# Mutational analysis of an antibody Fv against a cyanobacterial DUF2555 protein

The site on this DUF2555 domain-containing protein from Cyanophyceae poses a mixed chemical problem. Its helices expose aromatic and aliphatic side chains around an arginine, while an adjoining loop presents acidic residues and open backbone. A binder has to cover the nonpolar surface and also find partners for the polar groups it buries.

Target: MTAFSLGQLNVSTLTETDIAELATRLEQDAYTNAFEGLKDWHLLRAIAFQRPELVEQYLYLLDLEAYDES

Starting Fv: VH: EVQLVESGGALVQPGRSLRLSCAASGFTFEDYWMHWVRQAPGKGLEWVSGIYGDDIFTGYADSVKGRFTISRDNAKNSLYLQVNSLRAEDTALYYCVKEDIHYRGGRRVSAHFDYWGQGTLVTVSS VL: DIVMTQFPLSLPVTPGEPASISCRSSQSLLLRGGNNLLDWYLQKPGQSPQLLIYLGSNRFSGVPDRFSGSGSGTDFTLKISRVEAEDVGVYYCMQNRGRPTFGQGTRLEIK

Predicted starting complex, target first:
Amino acid sequence: MTAFSLGQLNVSTLTETDIAELATRLEQDAYTNAFEGLKDWHLLRAIAFQRPELVEQYLYLLDLEAYDES
Amino acid sequence: EVQLVESGGALVQPGRSLRLSCAASGFTFEDYWMHWVRQAPGKGLEWVSGIYGDDIFTGYADSVKGRFTISRDNAKNSLYLQVNSLRAEDTALYYCVKEDIHYRGGRRVSAHFDYWGQGTLVTVSS
Amino acid sequence: DIVMTQFPLSLPVTPGEPASISCRSSQSLLLRGGNNLLDWYLQKPGQSPQLLIYLGSNRFSGVPDRFSGSGSGTDFTLKISRVEAEDVGVYYCMQNRGRPTFGQGTRLEIK
């Protein structure tokens, strides 16, 4: 099930297994649709805001490219 | 042009509540994290709260958790902060802040807190 | 939360001279791709903060090249190669690898 696409997912109900699966998807970065990767990125960040203890070991996965102004 | 205009700040007694608003324009509001950052008079910056998408993806600083509620109305391009049980230490200028995280050339890019409003002043005094 | 510590807190400078502001985080801000989730902001007198440097070393649009950011992991530096009068204000470092937190600010003044 795609938890993020439901729009009603409560971050407080995510389990350690759910978070480990999220981290695995972000680590592999094998998304066929780049939009799905961005959704997983936002989800990890929201978990970091609400329940940082659950994702401290995964924060390195928030990798982004620098904004290029030129 | 990106514009963020805050309102709703006032002088209030401790224990009271206010609702702060931010009218946004010049970008696709619903696509971005929005934040409230405050600054007590003569002091530094303190992140207060952030929100993405709808009311599920929210976060709060420990100093306001349980008392403040961030929300947004994407149809009205508006960000809100309900500030309850106000204390003297909540006295501050409250900024509405846009964060930029998006695709560019098929990659995720960020320019973090790229636009700030002018702020709305909340003064909590007996 | 990640604690951000700046020094100095007050920095008087003669125009034309260089300036250097340090920021230290209580945890590494380095991501696996080599970026650091560390921003620098300037708040000029009477104005809202404005972004100067993001991801450790990238200048935001319109920021003069006399501003540069460097450092990695837990230790970061903002340098101004030649201070101008318009550079007066309070400089803040910020991280958002976790919940966003700011340094205490460094007040740059012309002496």
């Amino acid at each position: 099930m795609t938890a993020f696409s439901l729009g009603q997912l409560n971050v407080s109900t995510l389990t350690e297994t759910d978070i480990a699966e999220l981290a695995t998807r972000l680590e592999q970065d094998a998304y066929t649709n780049a939009f799905e990767g961005l959704k997983d990125w936002h989800l990890l960040r929201a978990i970091a805001f609400q329940r940082p203890e659950l994702v401290e070991q995964y924060l390195y996965l928030l990798d982004l490219e620098a904004y290029d102004e030129s | 042009e990106v514009q963020l205009v805050e309102s709703g700040g006032a002088l209030v007694q401790p224990g009271r509540s206010l609702r702060l608003s931010c009218a946004a324009s010049g970008f696709t509001f619903e696509d971005y994290w929005m934040h409230w950052v405050r600054q007590a008079p003569g002091k530094g910056l303190e992140w207060v709260s952030g929100i993405y998408g709808d009311d599920i993806f929210t976060g709060y600083a420990d100093s306001v958790k349980g008392r403040f509620t961030i929300s947004r109305d994407n149809a009205k391009n508006s960000l809100y902060l309900q500030v309850n049980s106000l204390r003297a230490e909540d006295t501050a200028l409250y900024y509405c802040v846009k964060e930029d995280i998006h695709y560019r050339g098929g990659r995720r890019v960020s320019a973090h807190f790229d636009y700030w409003g002018q702020g709305t002043l909340v003064t909590v005094s007996s | 939360d990640i604690v951000m510590t700046q020094f100095p807190l007050s920095l008087p400078v003669t125009p034309g001279e260089p300036a250097s502001i340090s920021c230290r985080s209580s945890q590494s801000l380095l991501l696996r791709g080599g970026n650091n989730l560390l921003d620098w902001y300037l708040q000029k007198p009477g104005q809202s903060p404005q972004l100067l440097i993001y991801l450790g070393s990238n200048r935001f649009s319109g920021v003069p090249d006399r501003f540069s950011g460097s450092g990695s992991g837990t230790d970061f530096t903002l340098k101004i190669s030649r201070v101008e009068a318009e550079d007066v204000g309070v400089y803040y470092c910020m991280q958002n690898r976790g919940r966003p937190t700011f340094g205490q600010g460094t007040r740059l003044e012309i002496k």

All structures here are predictions, and the binding outcomes are computed from them, not measured. Binder residues carry the prefix H: (heavy chain) or L: (light chain), target residues have none, and numbering is sequential along each chain. Each step mutates the incumbent, the best design so far, and is judged against it.

Step 1. With H:T58→R + H:Y103→R + H:R107→K + H:A111→I, predicted affinity falls. H:R103 still lies against L38 but lacks the tyrosine's contact with A34, and H:K107 touches E65 without the arginine's salt bridge. H:I111 meets L64 where alanine met Y67, while H:R58 keeps the backbone hydrogen bond to Q50. The lost packing and ion pair may outweigh small gains elsewhere. The starting design remains the incumbent.

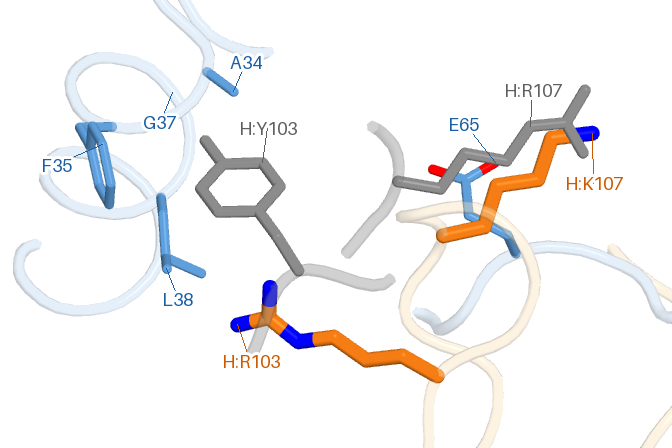
H:R107→K and H:Y103→R near A34, L38 and E65, with old side chains gray, new ones orange and target residues blue. Dashes in these pictures mark polar contacts in a single prediction; the description keeps to bonds found in a majority of the models.

Step 2. H:E99→I + H:S110→K + L:Y54→V is predicted to destabilize the complex severely and is discarded. In the incumbent, H:E99 forms a salt bridge with R45, H:S110 pairs backbone to backbone with E65 and Y67, and L:Y54 rests on A66 and Y67. The variant cannot be placed reliably, but it plausibly disturbs the hold on both helix and loop.

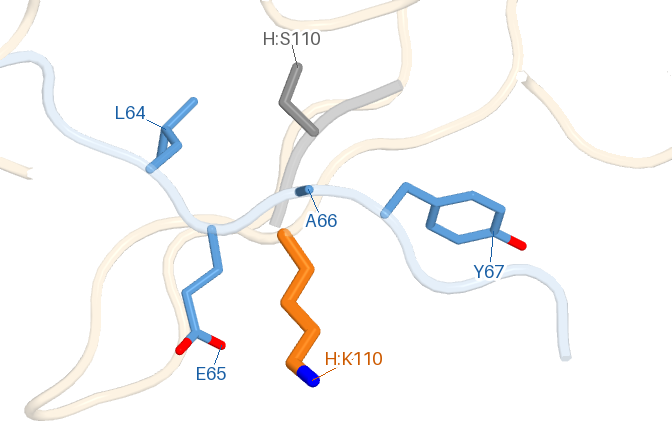
H:S110→K, overlaid on the earlier design's pose, beside L64, E65, A66 and Y67.

Step 3. After H:D100→P + H:R108→E + L:G33→K, predicted binding is improved. L:K33 packs against D63, where glycine offered a backbone hydrogen bond, and neighboring L:R32 gains a backbone bond with Y60 and contact with L61. H:E108, however, gives up the arginine's packing against L38 and W41 and its backbone bond with E65. H:D100 only grazed Y67, and the proline makes no lasting contact, though it may stiffen CDR-H3. Individual contributions are unresolved, and all three mutations are carried forward.

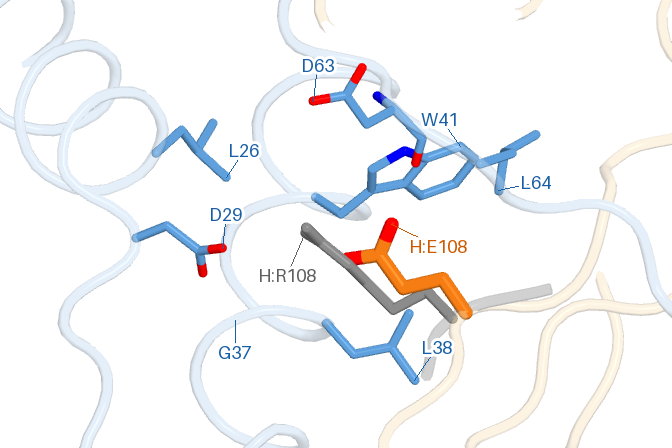
H:R108→E among L38, W41, D63 and L64.

Step 4. H:E99→S + H:Y103→H + L:R99→L makes predicted affinity fall sharply, and the incumbent stays. No dependable bound structure emerges. The replaced residues engaged R45, L38 and F49, respectively. Serine cannot balance the charge of R45, a likely cost, although the other mutations may also contribute.

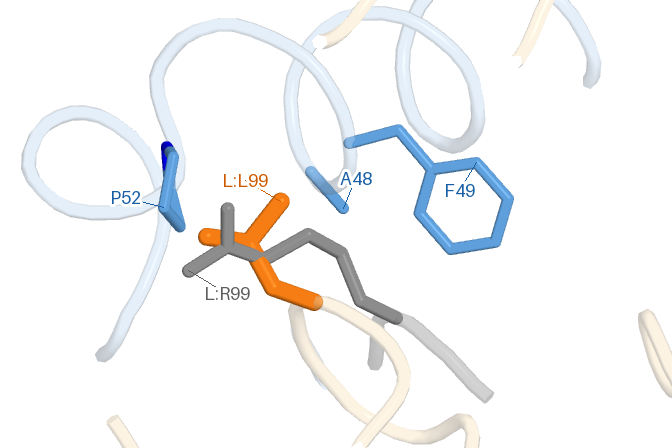
L:R99→L beside A48, F49 and P52.

Step 5. With H:T58→V + L:R32→I + L:G98→D, the modelled interface deteriorates. L:R32 donated hydrogen bonds to the backbone of L26 and E27 and formed a salt bridge with D63. Isoleucine occupies the same area but can do neither, which probably outweighs the new packing of L:D98 against L59. H:V58 preserves the backbone bond to Q50. The set is dropped.

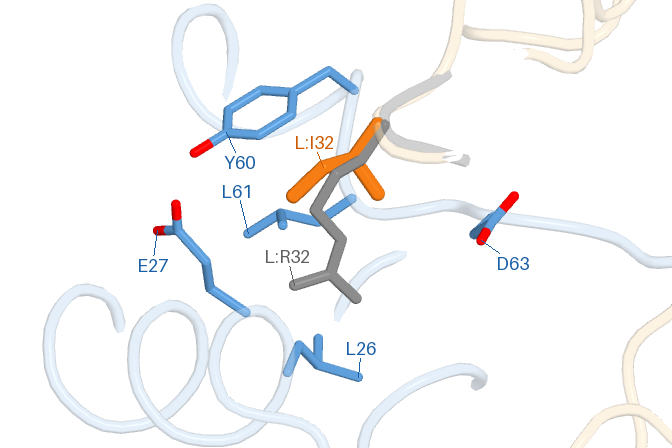
L:R32→I near L26, E27, Y60 and D63.

Step 6. For H:G106→L + L:L31→N + L:R99→K, predicted binding is greatly reduced, so nothing is retained. L:L31 had nestled against Y60, L62 and D63, L:R99 lay on F49, and H:G106 only brushed A34. Asparagine may suit the leucine's partly nonpolar surroundings poorly, but the variant's placement is too uncertain to show this.

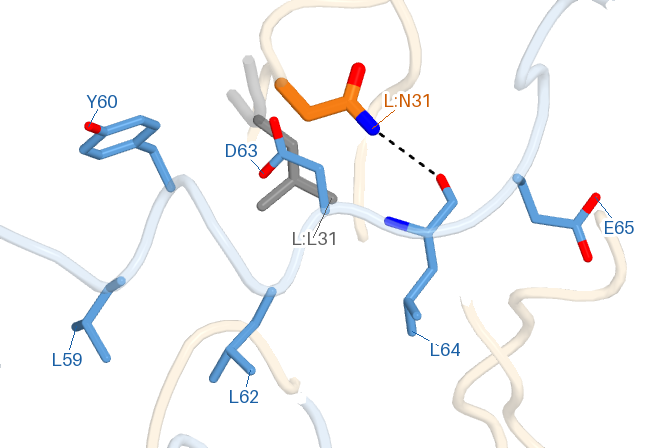
L:L31→N beside Y60, L62 and D63.

Step 7. H:E99→R + H:E108→K + L:Y54→I is predicted to destabilize the complex. The salt bridge to R45 gives way to a close approach of two positive charges, while H:K108 and L:I54 scarcely reach the target. Repulsion at R45 is the simplest interpretation, and the incumbent stands.

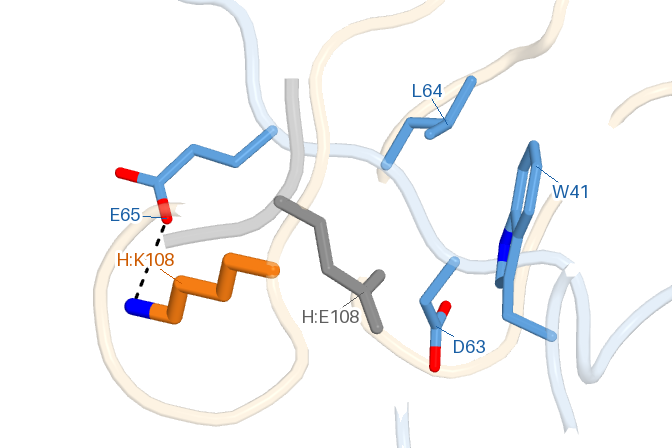
H:E108→K near W41, L64 and E65.

Step 8. Under H:H35→N + H:R104→K + L:L31→F + L:Y54→E, the modelled interface deteriorates markedly. L:F31 trades the leucine's contact with Y60 for one with L64, and L:R32 loses its backbone bond with Y60, suggesting that the larger ring unsettles CDR-L1. H:I101 also parts from H42. The other mutated positions have little or no target contact before or after, so their role is unclear. The variant is rejected.

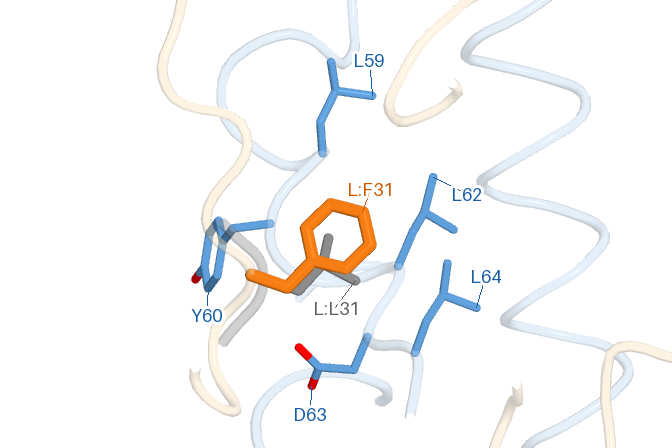
L:L31→F among Y60, L62, D63 and L64.

Step 9. With H:W33→F + H:E108→L + H:S110→D, predicted binding is reduced. H:F33 still covers R45 and F49 but has no indole NH to hydrogen-bond with H42, and H:I101 loses its contact with that histidine. These losses appear to exceed the gains: H:L108 packs against L38 and W41, and both it and H:D110 form backbone bonds with E65. An added carboxylate beside the acidic loop may also be costly. The incumbent is kept.

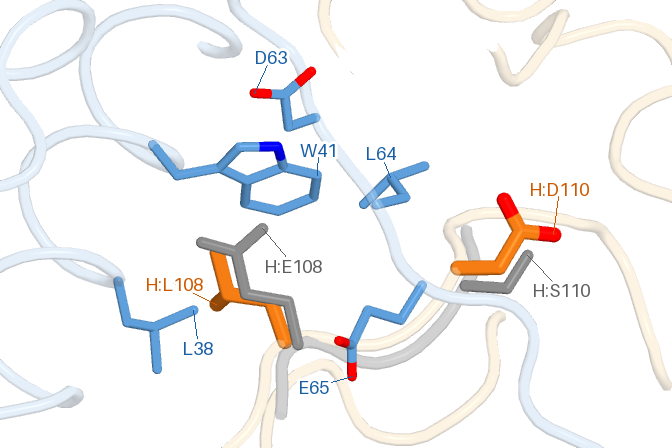
H:E108→L and H:S110→D near L38, W41, L64 and E65.

Step 10. H:W33→F + H:H102→E + L:R99→P brings a steep fall in predicted affinity and is set aside. The model settles on no credible arrangement. Phenylalanine again lacks the donor for H42, and H:H102 had no persistent contact. The greater severity than in step 9 may reflect proline reshaping CDR-L3 where L:R99 met F49.

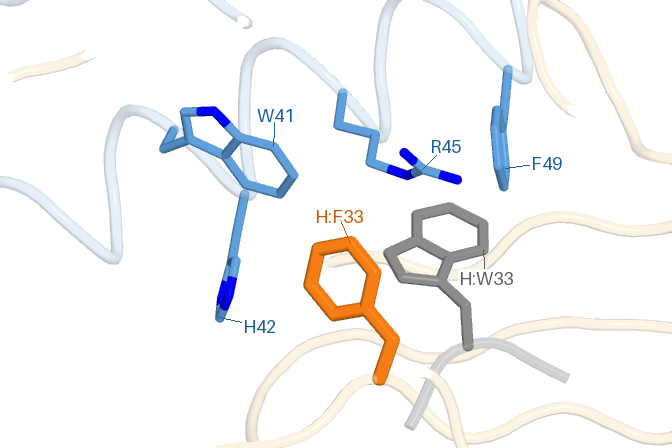
H:W33→F beside H42, R45 and F49.

Step 11. With H:E99→D + H:E108→Q + L:L37→F, predicted affinity rises. The shorter H:D99 preserves the salt bridge to R45. Whereas H:E108 hardly reached the target, H:Q108 packs against L38, W41 and D63 and hydrogen-bonds to the backbone of G37, perhaps because a neutral amide approaches D63 more easily. L:F37 rests on L64, which leucine only skimmed. Any of these changes may contribute, and all three enter the incumbent.

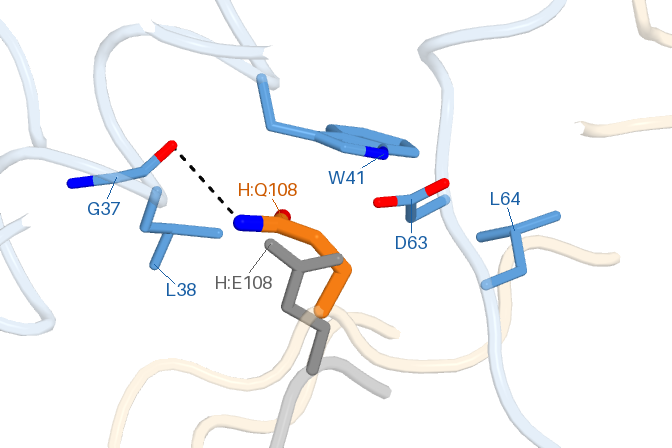
H:E108→Q among G37, L38, W41 and D63.

Step 12. H:I56→D + H:F57→Y + H:H112→Q + H:F113→M is predicted to stabilize the complex. H:Y57 keeps an aromatic ring on H42, L43 and A46 and reaches V11 instead of L9, while H:R104 gains contact with Y67. Yet H:D56 surrenders packing against L9 and a backbone bond to Q50, and H:Y52 loses a hydrogen bond to H42. H:Q112 is only marginally in contact, and H:M113 makes no sustained contact. The contacts do not clearly explain the gain. All four mutations are adopted.

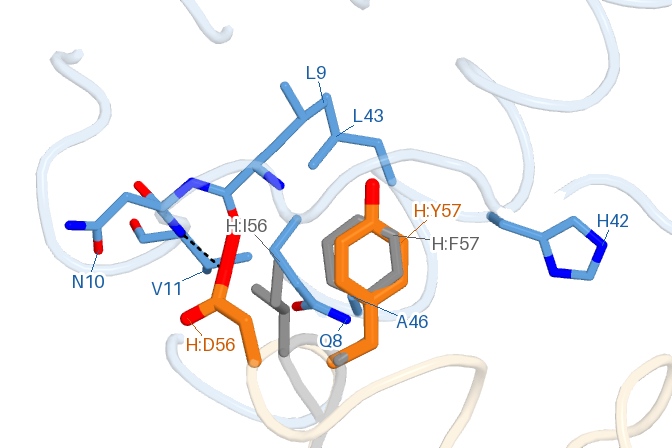
H:F57→Y and H:I56→D near L9, V11, H42, L43 and A46.

Step 13. After H:W33→I + H:M113→Y + L:R99→K, predicted binding is strongly reduced, leaving the incumbent in place. H:W33 had bonded to H42 and covered R45, A46 and F49, while L:R99 lay against F49 and P52. No trustworthy complex is obtained, but the loss of two flat groups around F49, indole and guanidinium, is a reasonable explanation.

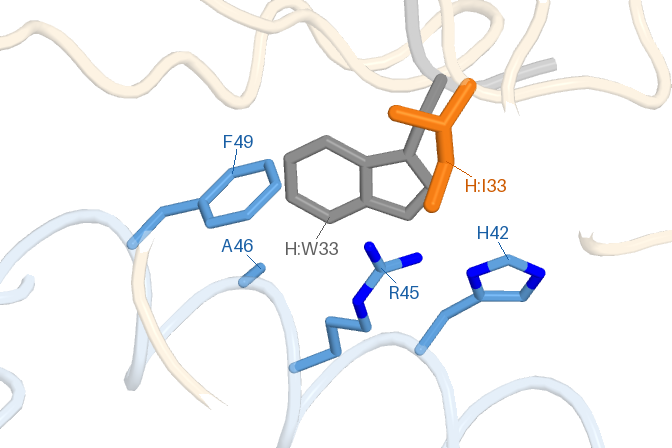
H:W33→I beside H42, R45, A46 and F49.

Step 14. For H:D54→G + H:Y57→D + H:D99→E + L:R32→Y, predicted affinity falls substantially, and the set is discarded. Its binding geometry is unresolved. Glutamate at H:99 paired with R45 in earlier incumbents, and H:D54 had no regular target partner. Suspicion therefore rests on H:D57, which replaces a ring on a largely nonpolar patch, and L:Y32, which cannot reproduce the salt bridges to E27 and D63.

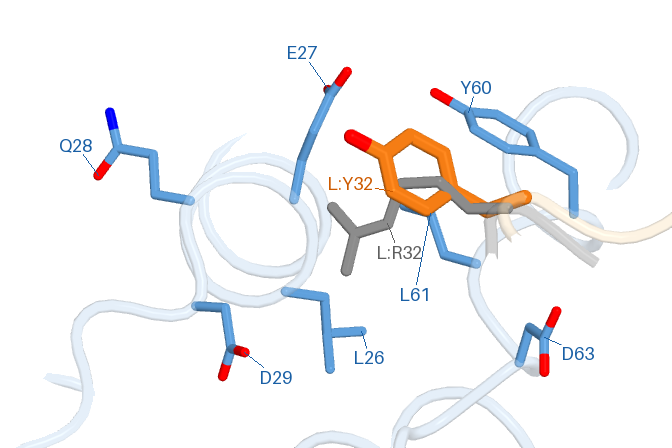
L:R32→Y near E27, Y60, L61 and D63.

Step 15. With H:Y52→I + H:D55→A + H:Y103→K + L:R99→S, the modelled interface deteriorates severely. L:S99 only grazes A48 and F49, where arginine packed against F49 and P52. H:K103 exchanges packing against L38 for a backbone bond to H42, H:I52 still meets H42, and H:A55 remains uninvolved. The Fv shifts on the target, and CDR-H3 loses contacts with W41, E65 and Y67, possibly because its support on the helix has weakened. These mutations are not kept.

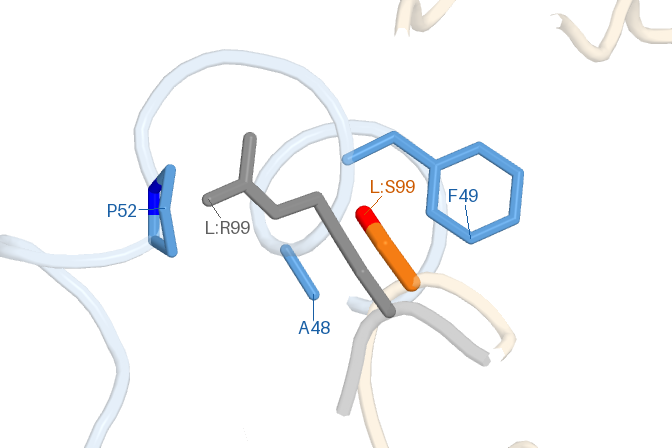
L:R99→S beside A48, F49 and P52.

The best design overall is the incumbent from step 12, whose predicted binding is greatly improved over the start. It carries H:I56→D + H:F57→Y + H:E99→D + H:D100→P + H:R108→Q + H:H112→Q + H:F113→M + L:G33→K + L:L37→F.

Final Fv: VH: EVQLVESGGALVQPGRSLRLSCAASGFTFEDYWMHWVRQAPGKGLEWVSGIYGDDDYTGYADSVKGRFTISRDNAKNSLYLQVNSLRAEDTALYYCVKDPIHYRGGRQVSAQMDYWGQGTLVTVSS VL: DIVMTQFPLSLPVTPGEPASISCRSSQSLLLRKGNNFLDWYLQKPGQSPQLLIYLGSNRFSGVPDRFSGSGSGTDFTLKISRVEAEDVGVYYCMQNRGRPTFGQGTRLEIK

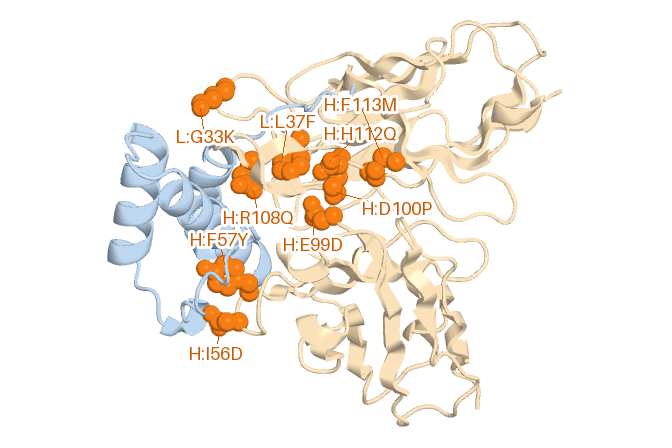
The whole final complex, with the target pale blue, the binder pale orange and side chains that differ from the start as orange spheres.

Because mutations always come in groups, the preferences at single positions are inferences. On the helical face, the predictions favor a carboxylate at H:99 opposite R45, tryptophan at H:33 spanning H42 and F49, and an aromatic ring at H:57 over L43 and A46. They also favor tyrosine at H:103 on L38 and a neutral amide at H:108 beside W41. Arginine at L:99 seems to supply more than charge at F49, since every set replacing it, even with lysine, is predicted to bind far more weakly.

Along the acidic loop, the predictions favor arginine at L:32 linking E27 and D63, with lysine beside it at L:33. Leucine at L:31, phenylalanine at L:37 and tyrosine at L:54 cover the nonpolar residues, while H:S110 pairs with the backbone of E65 and Y67. The predictions argue against a neutral or positive residue at H:99, a smaller side chain at H:33 or L:99, a charge in place of the H:57 ring, and an uncharged residue at L:32.